Designing a minibinder for an elephant-family lipocalin

The target is a protein from the elephant family that contains a lipocalin/cytosolic fatty-acid binding domain. Its site spans several strands and their neighbouring loops, mixing charged and hydrophobic residues.

Target sequence: MPLGPLWLGLTLLGALQTWAQHPTLVLVPAPALLRVPVQLDFQEEQFQGRWYVLAETENSSKQREPISYYVNTFELLKNHSFRVSSFLKRNNSCDHWIRNLVQQDKPGQFTLDSFRGLGLKRYEMRVVKTDYQRFALVLHTSILATKEGVRASLYARDSQLDPELRGKFLNFIKSLGLTDRHVAFITHDSKRGS

Starting 84-residue minibinder: SSEEKQEVLEEIIEALEENLSEEELDEFFEALLGEDDFDFFFFGGGGEYDNYDELFDEILEVAEDNVKDTDLIEKVKELIKRVQ

Folding the sequences together gives this model.
């Protein structure tokens, strides 16, 4: 299977996966890793607070219980890193985790302050675009054990997904070379609405 | 303590990496994580995690379903018991 030109260049430089046997989501073209923009003049103070996750790309055809609540809460620390608290609920389970995201060389690009995890080798969270008051388009890239992962997410301040935000997210993932067949849209049903 | 549980988790992963082929290990992680979350679901990238007991239960269940090496399964059980 031919890959894009930039993807081929990356596979020549190292451990990137280029084989046709890999899942299509693992083969996200190199432009998603090198050329995806960061929000111009990222304003960390304005990014603070609660973000509902309304959508994200998924890598799997496996059926899981749908997510009923997913929130990331960002607290800016004095050293300009974020302490991030995540709550994710499914039908009969709830997960909580907390991590510190430290800025890389560009505002709006973050990595972890520590890689204590299940074989996690590399991680980046990138705020691609946000207006701070309604939405954010976020890209996560990582290496876990032997696999590279790329995940795009739609964050919103409101738990309700409106058609405009849905369209922005679909355009975003299309620009990354991703398909909408592998998108989980999350319905937050606590309190029956906004 | 959370630090002790994190250390046990790291020992479990090391044992799996030492005793499973690359293909078996990828299958284990796919079963464990539901494919969305190799990088994200477990740790948000290695930060603090408050649900180690539930994670250990899931790890053991997935190992019992997907790992053929019964001695490895017993080692995982022994490691988990160190922090119960």
């Amino acid at each position: 299977m031919p890959l894009g030109p930039l993807w081929l260049g990356l596979t020549l430089l190292g451990a990137l996966q280029t084989w046709a046997q890999h899942p299509t989501l693992v083969l996200v073209p190199a432009p998603a890793l090198l050329r995806v923009p960061v929000q111009l003049d990222f304003q960390e103070e304005q990014f603070q607070g609660r973000w509902y996750v309304l959508a994200e790309t998924e890598n799997s055809s496996k059926q899981r219980e749908p997510i009923s609540y997913y929130v990331n809460t960002f607290e800016l620390l004095k050293n300009h890193s974020f302490r991030v608290s995540s709550f994710l609920k499914r039908n009969n389970s709830c997960d909580h985790w907390i991590r510190n995201l430290v800025q890389q060389d560009k505002p709006g690009q973050f990595t972890l302050d520590s890689f204590r995890g299940l074989g996690l080798k590399r991680y980046e969270m990138r705020v691609v675009k946000t207006d701070y008051q309604r939405f954010a388009l976020v890209l996560h890239t990582s290496i876990l054990a032997t696999k590279e992962g790329v995940r795009a997410s739609l964050y919103a301040r409101d738990s309700q997904l409106d058609p405009e935000l849905r369209g922005k997210f679909l355009n975003f993932i299309k620009s990354l070379g991703l398909t909408d067949r592998h998108v989980a849209f999350i319905t937050h049903d606590s309190k029956r609405g906004s | 303590s959370s630090e002790e549980k994190q250390e046990v988790l790291e020992e479990i992963i090391e044992a799996l990496e030492e005793n499973l082929s690359e293909e078996e290990l990828d299958e284990f992680f796919e079963a464990l994580l539901g494919e969305d979350d190799f990088d994200f679901f477990f740790f948000g990238g290695g930060g603090e995690y408050d649900n180690y007991d539930e994670l250990f239960d899931e790890i053991l269940e997935v190992a019992e379903d997907n790992v053929k090496d019964t001695d490895l399964i017993e080692k995982v059980k022994e490691l988990i018991k160190r922090v119960q």

Nothing here is measured in a lab: every structure and every effect is a computed prediction. Each mutant is made from the current lead, initially the starting design, and compared with it.

1. Binder F40, in helix 3, only grazes target W97. Does F40I make this a better binder? Prediction: No, it is about the same, so the edit is set aside. Isoleucine rests against target D95 and W97, but the binder shifts, and the contacts gained and lost may cancel out.

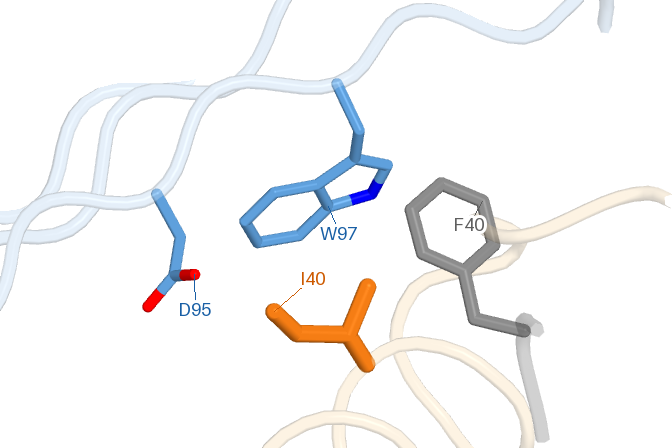
F40I with the old binder overlaid on the new pose, showing the old side chain in gray, the new in orange, and target D95 and W97 in blue. Dashes in these pictures mark polar contacts in a single prediction; the text follows the consensus of the predictions, so the two can differ.

2. Binder loop residue Y49 hydrogen-bonds to target D95. Does the Y49F mutant still hold onto the target as well? Prediction: No, it holds on less well, and Y49 stays. The mutant cannot be placed reliably, but phenylalanine lacks the hydroxyl that probably makes this bond.

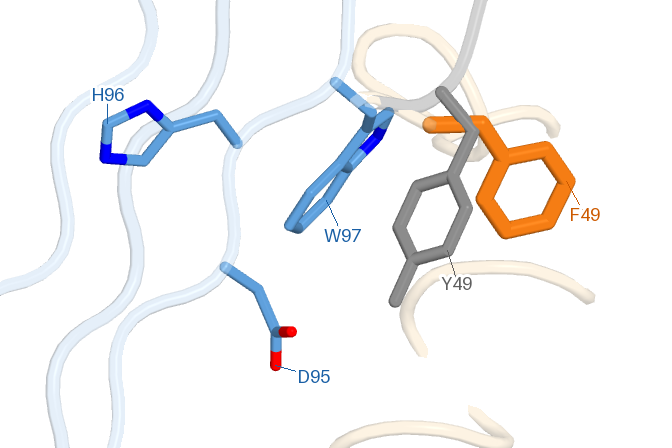
Y49F overlaid on the earlier pose, with target D95, H96 and W97.

3. Binder I13, in helix 1, lies against target L118. Does I13Y improve recognition of the target? Prediction: Yes, recognition improves, and this mutant becomes the current lead. In a shifted pose, tyrosine keeps that contact and reaches target G119, K121 and A145. Its broad ring probably covers surface that isoleucine cannot.

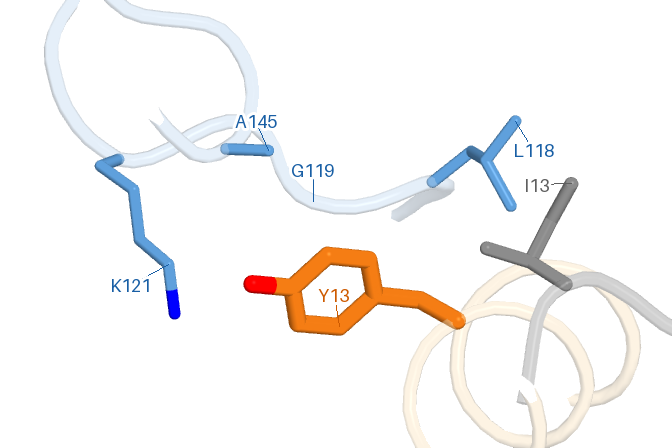
I13Y with target L118, G119, K121 and A145.

4. Binder loop residue E48 pairs backbone to backbone with target I98. Is binding lower or higher after E48R? Prediction: Much lower, so E48 stays. The binder docks differently, with R48 making a backbone hydrogen bond to target R64 and sitting near the positive target K62. Reversing the charge may be costly at a site so rich in basic residues.

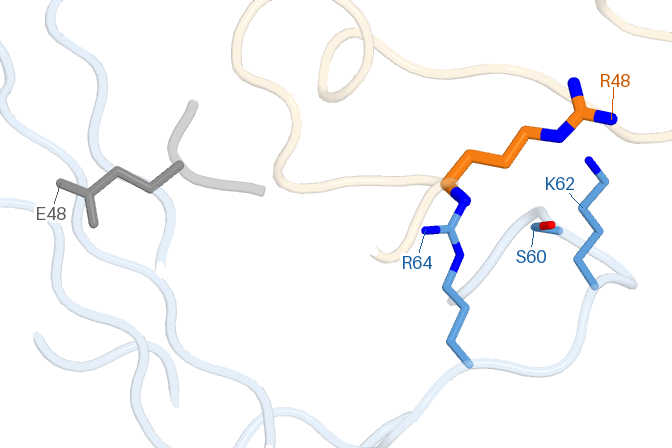
E48R with target S60, K62 and R64, the old binder overlaid on the new pose.

5. Binder E30, in helix 2, forms a salt bridge with target K147. Does E30L impair binding? Prediction: Yes, severely, and the edit is dropped. No dependable pose emerges, though a likely cause is that leucine cannot supply the opposite charge.

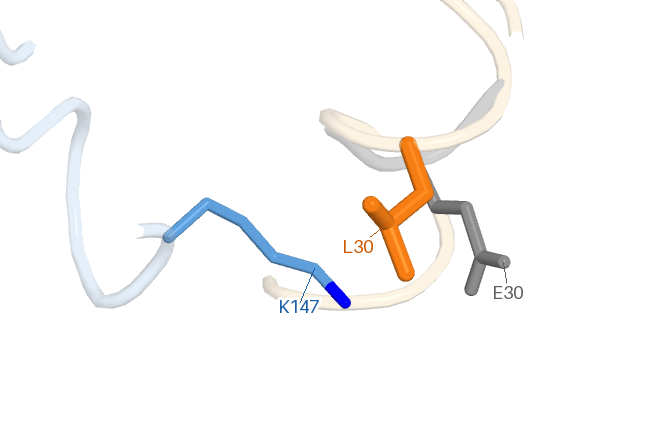
E30L overlaid on the earlier pose, with target K147.

6. Binder D26, in helix 2, hydrogen-bonds to target T146 and touches target K147. Does D26E make this a better binder? Prediction: No, a worse one, so D26 stays. Glutamate keeps the hydrogen bond but leaves K147 as the pose shifts. With the charge unchanged, the extra length is the probable problem.

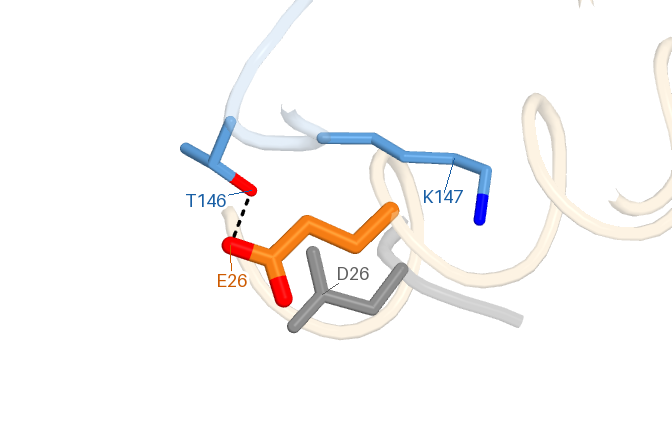
D26E with target T146 and K147.

7. In the current lead, binder F40 sits against target I67, L88 and R90. Does the F40I mutant hold on as well in this setting? Prediction: Yes, and even better, so F40I joins I13Y in the current lead. Isoleucine nestles against target L88, D95 and W97. The same edit is neutral in the first mutant, which suggests that Y13 positions the binder so that a smaller, branched side chain fits these strands better.

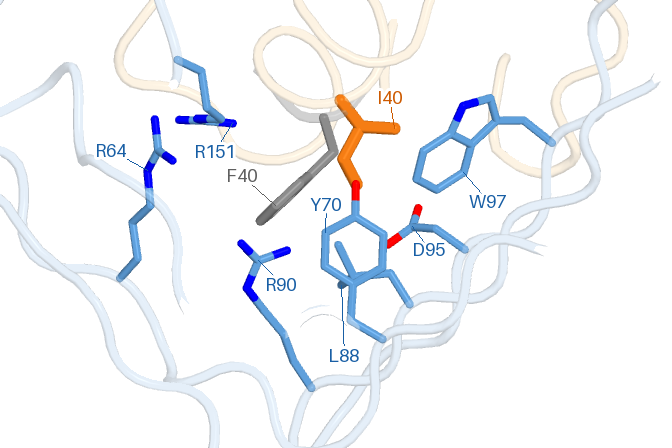
F40I with nearby target residues, including L88, R90, D95 and W97.

8. Binder E10, in helix 1, touches target G117, while binder loop residue E35 forms a salt bridge with target K62. Do E10D and E35Y together improve recognition? Prediction: No, recognition worsens sharply, and neither is kept. In a shifted pose, D10 pairs with target R116 and hydrogen-bonds to the G117 backbone, while Y35 meets target L25 and N59. Losing the K62 bridge may matter, but neither edit is tested alone.

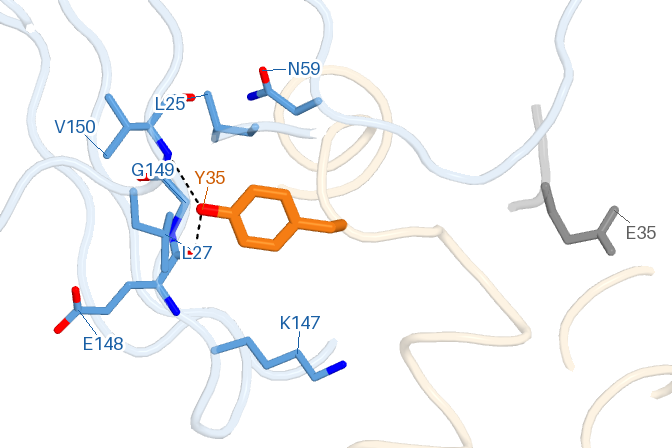
E35Y with target residues including L25 and N59, the old binder overlaid on the new pose.

9. Binder D39, in helix 3, forms salt bridges with target R64 and R151. Is binding lower or higher after D39L? Prediction: Far lower, so D39 stays. Leucine finds no lasting partner and the binder shifts, plausibly because the arginines lose the negative charge between them.

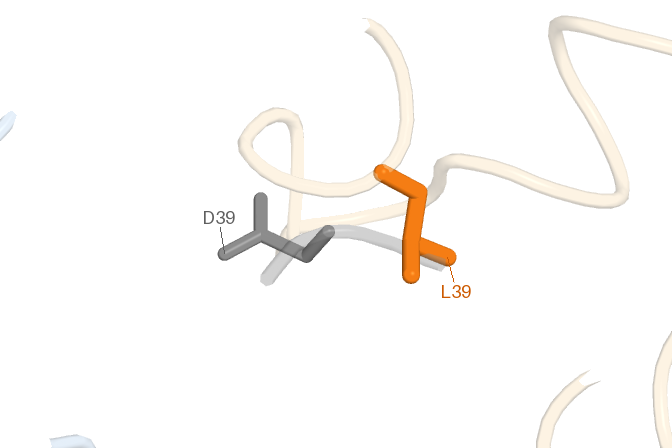
D39L with the old binder overlaid on the new pose and no target residue close enough to draw.

10. Binder loop residue G46 lightly brushes target W97, I98 and R99. Does G46I impair binding? Prediction: No, binding is left essentially intact, and the current lead stands. The pose adjusts, but isoleucine makes no sustained target contact, so its bulk seems to add little.

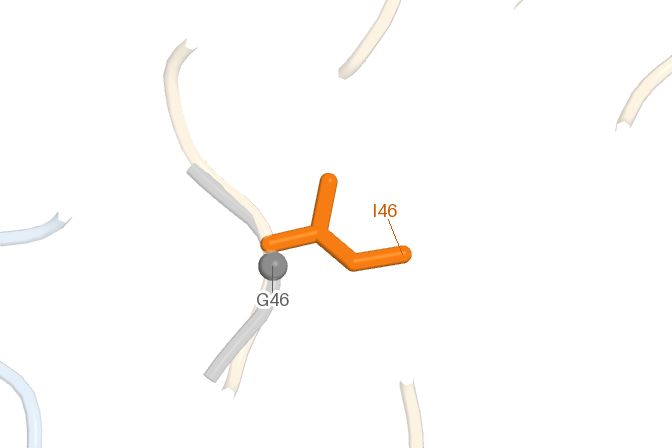
G46I, with no target residue close enough to draw.

11. Binder E22, in helix 2, has no stable target contact, and binder D37, in helix 3, lies near the similarly negative target D95. Do E22D and D37K make this a better binder? Prediction: Yes, they do, and both enter the current lead. D22 still has no regular partner, whereas K37 forms a salt bridge with D95. Turning repulsion into attraction is a plausible explanation, although the gain can only be assigned to the pair.

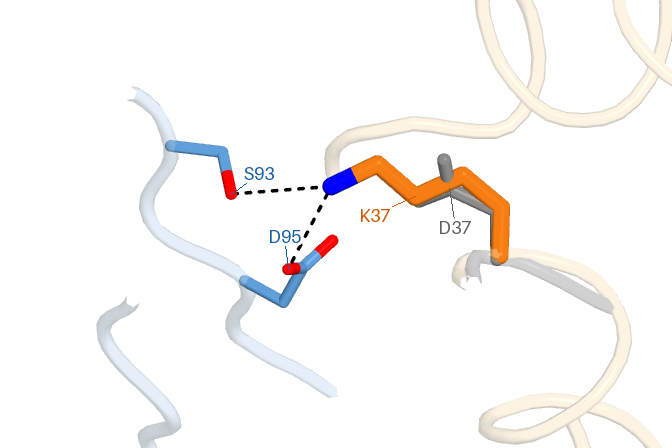
D37K with target S93 and D95.

12. Binder L33, in helix 2, makes a backbone hydrogen bond to target R64 and leans on target K147. Does the L33M mutant still hold on as well? Prediction: Yes, about as well, and the current lead keeps L33. Methionine retains the backbone bond and loses the K147 contact, suggesting that this packing contributes little.

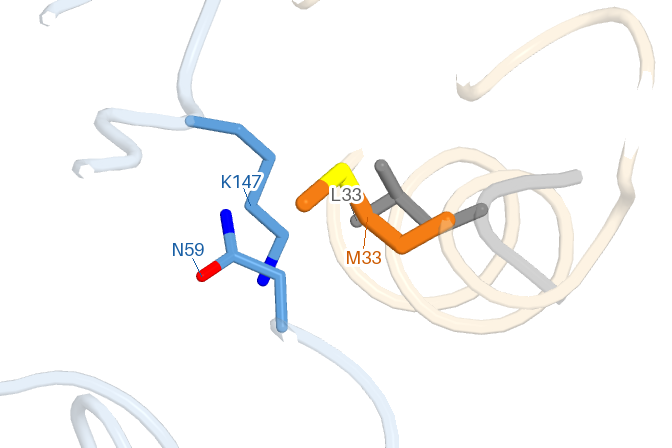
L33M with target N59 and K147.

13. Binder F43, in helix 3, fits against target N59, G149, V150 and R151, and its backbone hydrogen-bonds to target Y123. Does F43M improve recognition? Prediction: No, recognition is much worse, so F43 stays. In a shifted pose, methionine touches only target H140 and R151. A flexible chain probably cannot fill the space as the flat ring does.

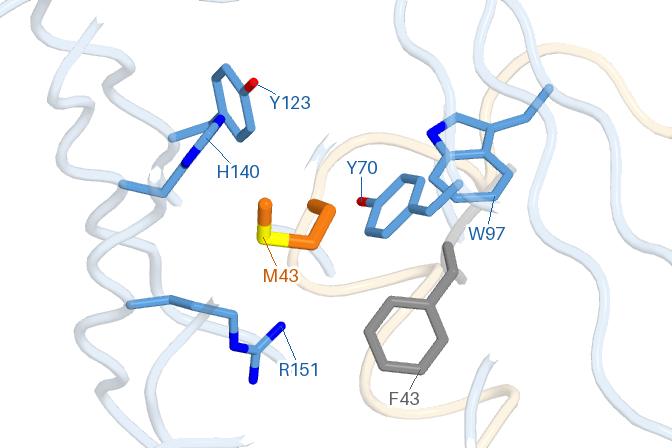
F43M with target residues including Y123, H140 and R151, the old binder overlaid on the new pose.

14. Binder L9, in helix 1, rests on target G117 and L118. Is binding lower or higher after L9Y? Prediction: Much lower, and the edit is dropped. Tyrosine hydrogen-bonds to the G117 backbone but leaves L118, and binder Y13 loses target L118 and A145. The larger ring may push the helix out of place.

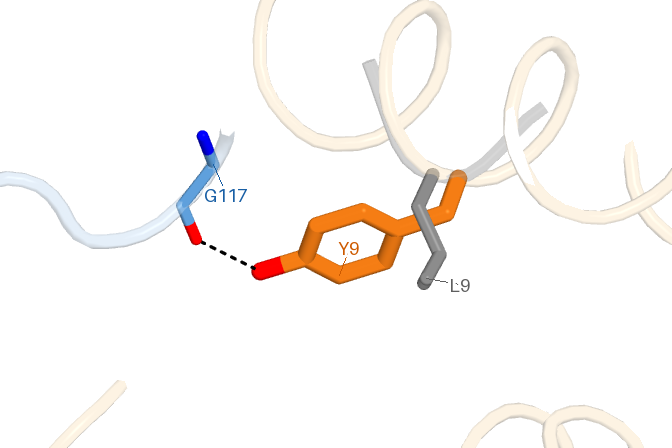
L9Y with target G117, the old binder overlaid on the new pose.

15. Binder Y13 covers target L118, G119 and A145, while binder loop residue D50 touches target H96 and pairs with its backbone. Do Y13W and D50S impair binding? Prediction: Yes, greatly, and neither is kept. As the pose shifts, tryptophan hydrogen-bonds to the L118 backbone and touches target G119 and L144, while S50 loses steady contact. The bulkier ring, the lost loop pairing or both could be responsible.

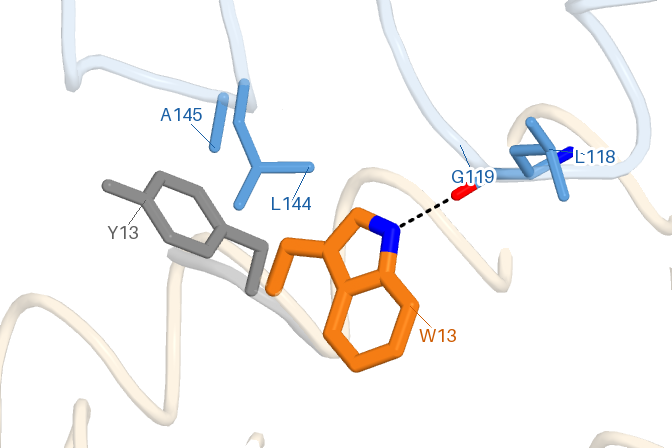
Y13W with target L118, G119, L144 and A145, the old binder overlaid on the new pose.

The best design overall is mutant 11, which carries I13Y, E22D, D37K and F40I. It has a confidently modelled interface and is predicted to bind far better than the start.

Final sequence: SSEEKQEVLEEIYEALEENLSDEELDEFFEALLGEDKFDIFFFGGGGEYDNYDELFDEILEVAEDNVKDTDLIEKVKELIKRVQ

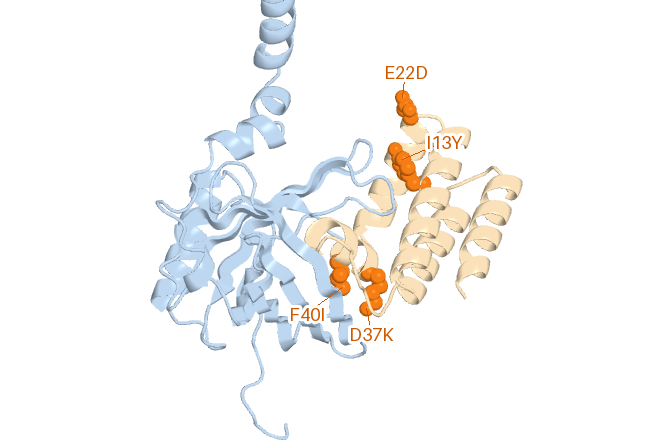
The final complex, with the target pale blue, the binder pale orange and side chains that differ from the start as orange spheres.

For packing, the predictions favor leucine at binder position 9 and tyrosine at 13, against the target loop around L118. On the target's strands, they favor an aromatic ring at binder position 43 and, with Y13 present, isoleucine at 40.

Around these contacts, they favor complementary polar groups: binder D39 at target R64 and R151, binder E30 at target K147, the short binder D26 at target T146, and the hydroxyl of binder Y49 at target D95. A lysine at binder position 37 also appears to suit D95, although support for it, as for binder E35 and D50, comes only from paired edits.

The predictions argue against replacing the binder's salt-bridging acids with hydrophobic residues, placing arginine at 48, lengthening 26, putting a bulky ring at 9 or removing the ring at 43. Binder positions 33 and 46 tolerate the edits tried, with no predicted gain.